# Mutating a minibinder against a YbaB/EbfC family protein

The target is a YbaB/EbfC DNA-binding family protein from Micromonosporaceae.

Target sequence: MTAADRGLEQAAADYARHRAFAIEAHRRMAAVSATMTSPQGLVTATVGAQGELRALTFNSQDYRRMAPAELARTVLDTVARARQSVLQQLLGELPEAPVGGLSVRDLMEGTADLERLLPERLDLDGLPFTRRPGGHGL

Starting binder: MSEEDEREEIRRVRRRILRVLAYELDLGFDRMIRKAEEIGNPAIIENLKARQRKVQKEIEALQ

Predicted starting complex, target first:
Amino acid sequence: MTAADRGLEQAAADYARHRAFAIEAHRRMAAVSATMTSPQGLVTATVGAQGELRALTFNSQDYRRMAPAELARTVLDTVARARQSVLQQLLGELPEAPVGGLSVRDLMEGTADLERLLPERLDLDGLPFTRRPGGHGL
Amino acid sequence: MSEEDEREEIRRVRRRILRVLAYELDLGFDRMIRKAEEIGNPAIIENLKARQRKVQKEIEALQ
Repeated sequence: MTAADRGLEQAAADYARHRAFAIEAHRRMAAVSATMTSPQGLVTATVGAQGELRALTFNSQDYRRMAPAELARTVLDTVARARQSVLQQLLGELPEAPVGGLSVRDLMEGTADLERLLPERLDLDGLPFTRRPGGHGL
Repeated sequence: MSEEDEREEIRRVRRRILRVLAYELDLGFDRMIRKAEEIGNPAIIENLKARQRKVQKEIEALQ
């Protein structure tokens, strides 16, 4: 095996590790959710990974004694707290290691150039690397 | 902050994470292709370029 062959194998192994990390990160992001209950215990809200309201539960009959505006504020506040929790969980999923020589925090500050280079969605399932001698990346 | 503002912030963070991950994958293909060119094996080079084009098409299809 030549030095050039080892160089290609190393680049392929590095790629496979980054691919595996990206697939797992995407899976974790899709699984994020948050459930929040209002301070008095009246309302419980569950929000999914894209901020969508998935469930709203009234834990007692006490809502019947509330003014409609008060109840609406309680629901909206509970949903907002659930969305904030989803946001915090997503921020914890950002890679800490540099990506392409840039820190993830620097990339989050966003530049027009980076947005033009990166798409908003990626399907990673179509990236097998075949014909490698016995090896797999992570 | 309105409900739409809250949801848009979540969407922005998700898009940014995906953009970072996609950038690394594209650079990975460039590195592999450069190494394959050092070897000089046309079949390996063409296979890698074909795979990169497929990934680029999927990247372009993202929203």

Every structure and effect described here is computed, not measured.

## R to E at position 7, K to Y at position 35

The starting binder is our template. Its R7 lies against target G51 and E52, close to the like charge of R83, and its K35 rests on target G7 and L8. Predicted binding is unchanged, so neither mutation is kept. Binder E7 forms a salt bridge with R83 while E6 loses its own, perhaps an even trade, and Y35 also reaches target A11.

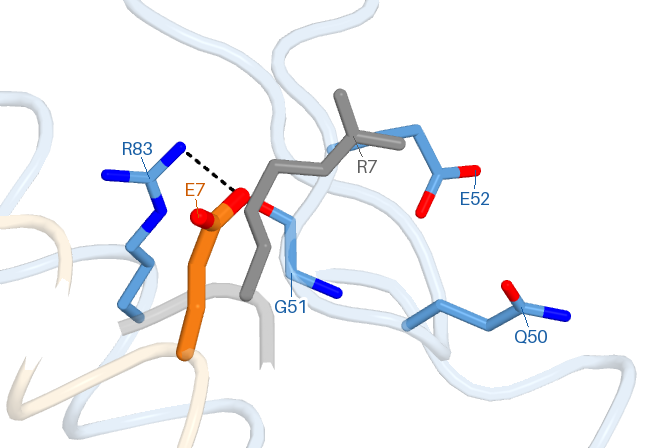
R to E at position 7 near target G51, E52 and R83, with the old side chain gray, the new one orange and target residues blue. The close-ups each come from a single predicted structure, whose polar contacts are dashed; the description keeps to bonds found in a majority of the models.

## L to F at position 25

Binder L25 sits against target Y15, H18 and R19. With phenylalanine there, the design is a poorer predicted binder. It cannot be placed reliably on the target, so crowding by the rigid ring is only a guess.

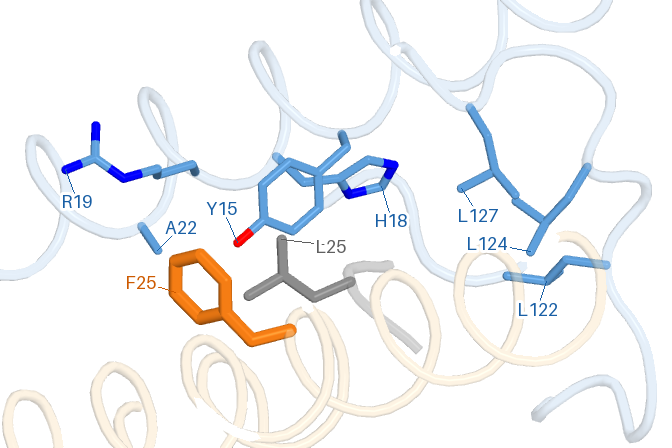
L to F at position 25, with target Y15, H18 and R19.

## E to F at position 6, R to M at position 31

Binder E6 touches target A80 and makes a salt bridge with R83, while R31 just grazes target A11. The pair brings a large predicted loss. The binder's placement becomes uncertain; removing the charge pair is a plausible cause, but the mutations cannot be separated.

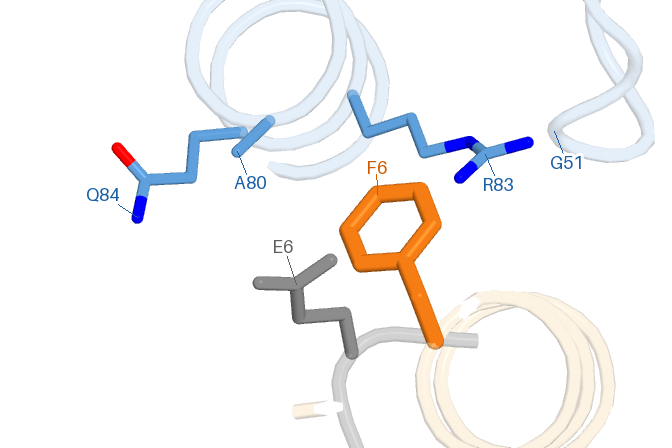
E to F at position 6, with target A80 and R83.

## L to W at position 25

Tryptophan replaces the leucine lying on target Y15, H18 and R19. This is predicted to diminish binding sharply. Again no dependable complex emerges, though the larger ring faring worse than phenylalanine suggests limited room.

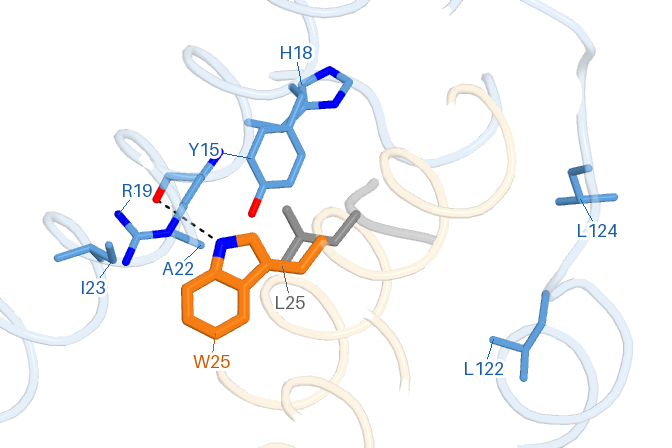
L to W at position 25, with target Y15, H18 and R19.

## E to A at position 6

Here the glutamate touching target A80 and R83 is changed alone. The result is a predicted loss. The binder shifts, and alanine still touches R83 but cannot pair with its charge, which suggests the salt bridge matters.

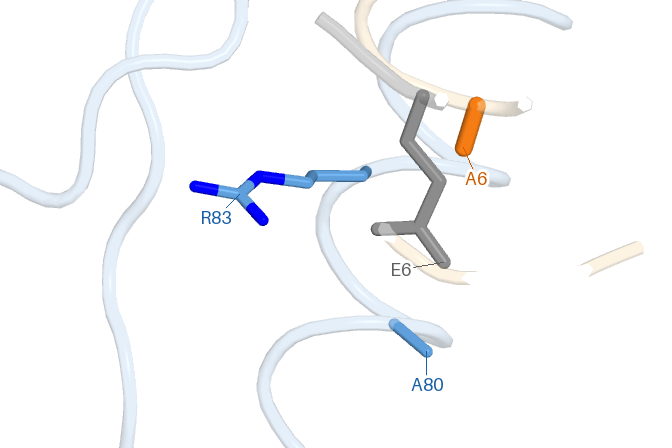
E to A at position 6, with target A80 and R83.

## A to L at position 22

Binder A22 only brushes target L122. Leucine gives a predicted gain, and this design becomes the template. L22 has no lasting target contact, but the binder resettles, with I17 gaining target L90 and V13 losing target L91. The benefit may be indirect.

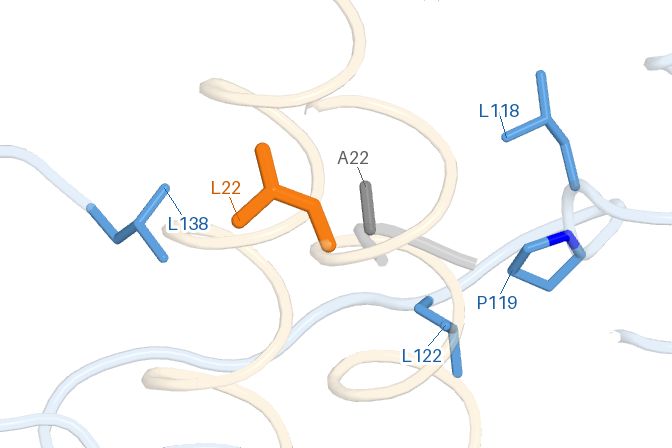
A to L at position 22, with target L118, P119 and L122.

## I to L at position 17, L to I at position 48

Binder I17 nestles among target M29, L90, L94 and M108, and binder L48 touches target L127. Together the mutations are predicted to diminish binding. In the shifted complex, L17 misses L90 and I48 merely skims target L8. Both swaps preserve size, so branching may matter at either site.

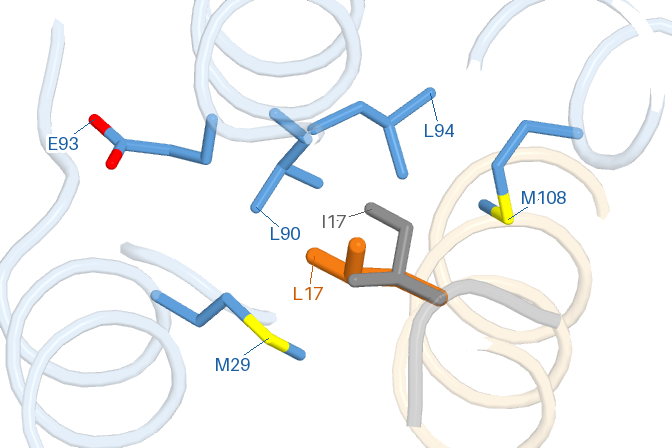
I to L at position 17, with target M29, L90, L94 and M108.

## E to M at position 58

Binder E58, on the second helix, has no consistent partner on the target. Methionine is predicted to boost binding and joins L22 in the template. It packs against target L117 and L118, which probably suit a flexible nonpolar chain better than a carboxylate. As the binder moves, I17 loses target L90, and Y23 loses target L118 and P119.

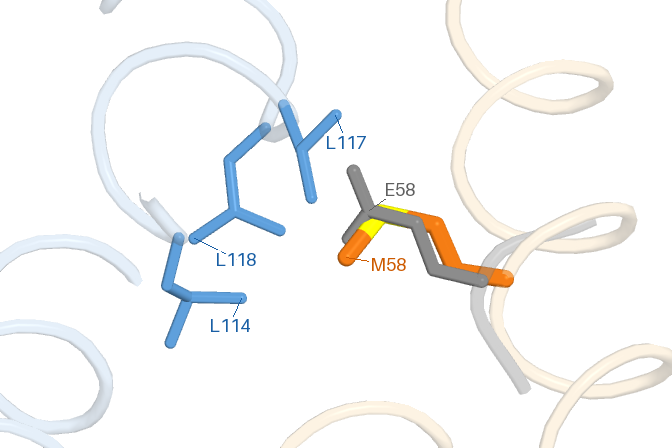
E to M at position 58 near target L117 and L118, with the old binder overlaid on the new pose.

## L to F at position 21, A to S at position 36

Binder L21 meets target F21, A22 and A25, while binder A36 hardly reaches target L8. This design is a poorer predicted binder. The binder shifts, the new ring adds target P95, and serine remains marginal. Contacts do not explain the loss; either the ring's bulk or serine's weaker helix preference could contribute.

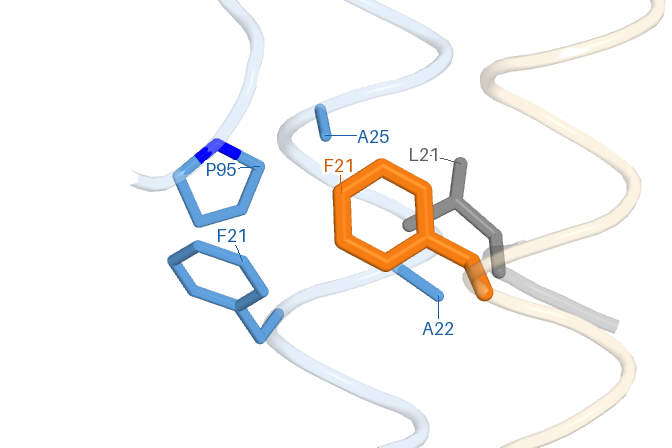
L to F at position 21 near target F21, A22, A25 and P95, with the old binder overlaid on the new pose.

## E to W at position 6, R to Y at position 15

Binder E6 pairs with target R83 and touches A80, and binder R15 lies on target M108. Predicted binding falls steeply. No reliable placement is found. The loss fits the other substitutions at position 6, although tyrosine may share the blame.

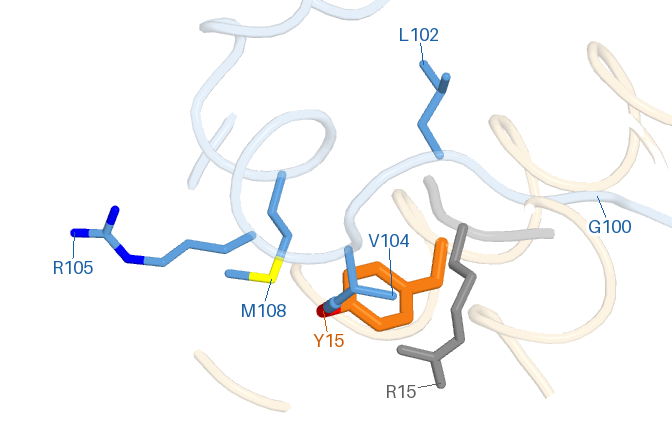
R to Y at position 15, with target V104, R105 and M108.

## M to I at position 32

Binder M32 spreads across target L8, A11, A12, Y15 and L122. Isoleucine causes a large predicted loss. It holds only the alanines, and as the binder shifts, its F29 picks up target L122 and its L48 target L124. The shorter, branched chain probably cannot span the patch.

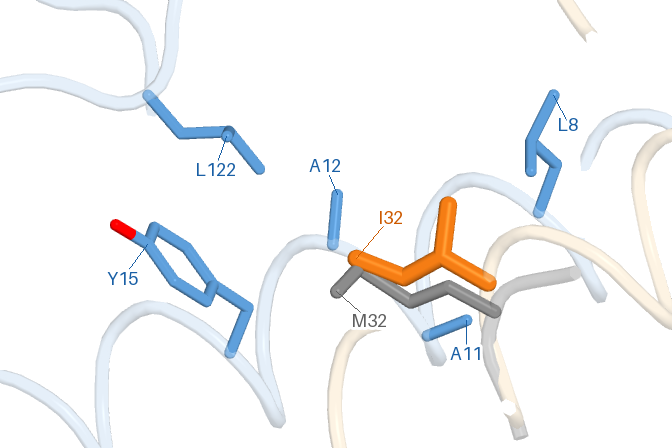
M to I at position 32, with target L8, A11, A12, Y15 and L122.

## R to M at position 12

Binder R12 makes only glancing contact with target M108. Methionine leaves predicted binding about level and is not kept. It finds no stable partner, as expected of a peripheral position, though a shift brings binder I17 onto target L90 and binder L48 onto target L122.

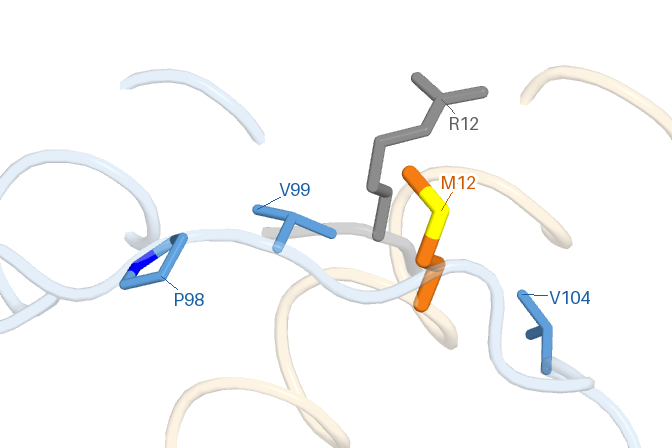
R to M at position 12, with target P98, V99 and V104.

## R to L at position 14, F to L at position 29

Binder R14 hydrogen-bonds to the backbone of target M29 and A49 and touches L90 and M108. Binder F29 lies on target Y15 and P119. The design is a much poorer predicted binder. After a shift, L14 touches target M29, Q50 and L90 without hydrogen bonds, L29 keeps only Y15, and binder L18 gains target L114. Either the missing bonds or the missing ring could be responsible.

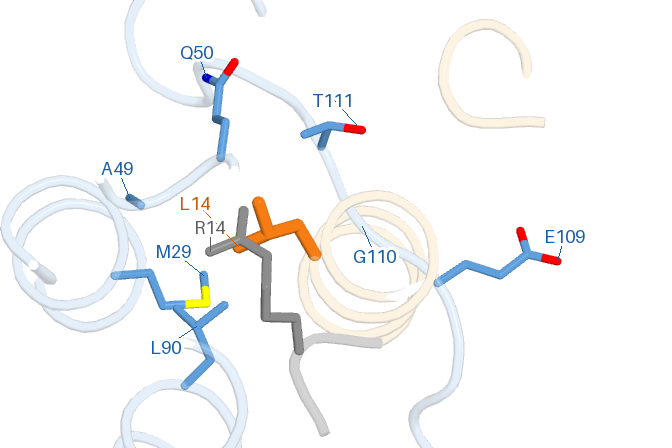
R to L at position 14, with target M29, A49, Q50 and L90.

## I to Y at position 17, Q to H at position 63

Binder I17 now rests on target M29 and L94, while terminal Q63 has no regular contact. A large predicted loss follows. The binder moves, tyrosine adds target A25, and histidine stays unengaged. A bulky ring with a hydroxyl may fit this nonpolar site badly, though it is not tested alone.

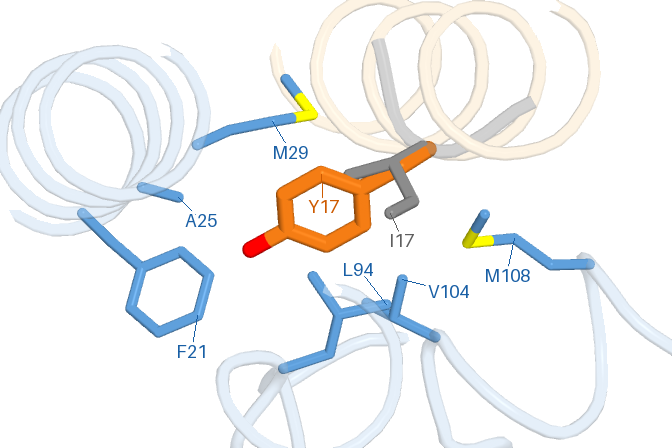
I to Y at position 17 near target A25, M29 and L94, with the old binder overlaid on the new pose.

## L to I at position 62

Binder L62, late in the second helix, has no persistent target contact. Isoleucine is predicted to diminish binding greatly. It is equally unengaged, although the binder shifts, so contacts offer no explanation. Branching near the backbone might disturb the helix.

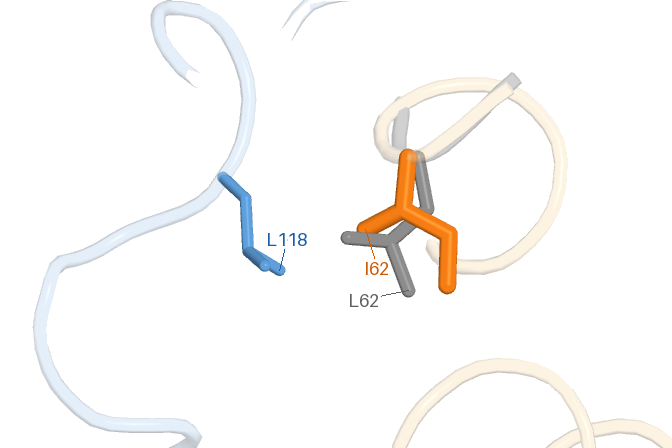
L to I at position 62 near target L118, with the old binder overlaid on the new pose.

## G to D at position 28, E to Q at position 38

Neither binder G28 nor E38 steadily touches the target. The design is a better predicted binder, and both mutations enter the template. D28 packs against target Y15 and H18 and hydrogen-bonds to H18, Q38 remains unengaged, and a shift returns binder I17 to target L90. The new bond and the removal of a mid-helix glycine are plausible reasons, but the pair shares the credit.

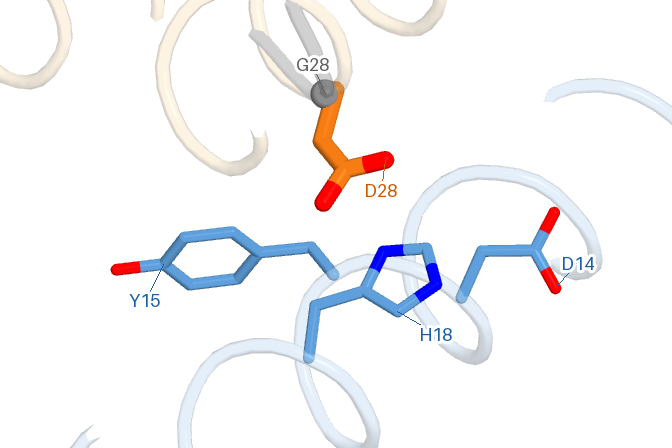
G to D at position 28 near target D14, Y15 and H18, with the old binder overlaid on the new pose.

## R to M at position 14

Binder R14 bonds to the backbone of target M29 and A49 and packs against Q50 and L90. Methionine produces no appreciable predicted change, and the template stands. The binder shifts and M14 touches only L90, so those hydrogen bonds appear dispensable. The earlier loss may therefore reflect leucine's shape here or the accompanying mutation at position 29.

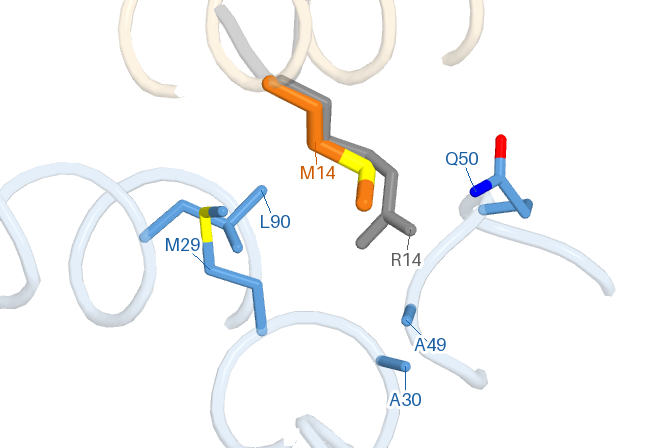
R to M at position 14, with target M29, A49, Q50 and L90.

## The final design

The best design carries A to L at position 22, G to D at position 28, E to Q at position 38 and E to M at position 58. It is a far better predicted binder than the start, with a confidently modelled interface.

Final binder: MSEEDEREEIRRVRRRILRVLLYELDLDFDRMIRKAEQIGNPAIIENLKARQRKVQKMIEALQ

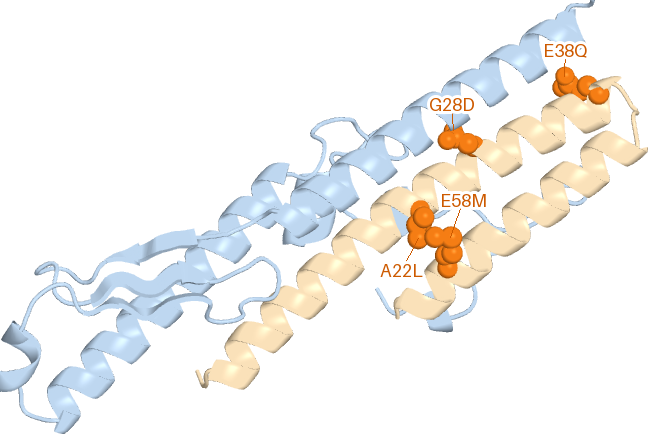
The final complex, with the target pale blue, the binder pale orange and the mutated side chains as orange spheres.

## What this target wants

The predictions favor a long first helix with nonpolar side chains of well-matched size. Binder I10, V13 and I17 cover the region of target M29, V86, L87, L90 and L94, and binder L21 meets target F21 and A22. Position 25 prefers leucine to large aromatics against target Y15, H18 and R19. Position 32 prefers methionine's reach across target L8 to Y15, with binder F29 alongside.

Among polar contacts, the predictions favor glutamate at position 6 facing target R83 and, less certainly, aspartate at position 28 facing target H18. Positions 12 and 14 tolerate methionine. Leucine at 22 and methionine at 58 are favored too, although neither is a steady contact in the final model.

Avoid aromatics at 25, isoleucine at 32 or 62, and leaving target R83 with fewer acidic partners. Aromatics at 17 and 21 also look unfavorable, though each is tried only alongside another mutation.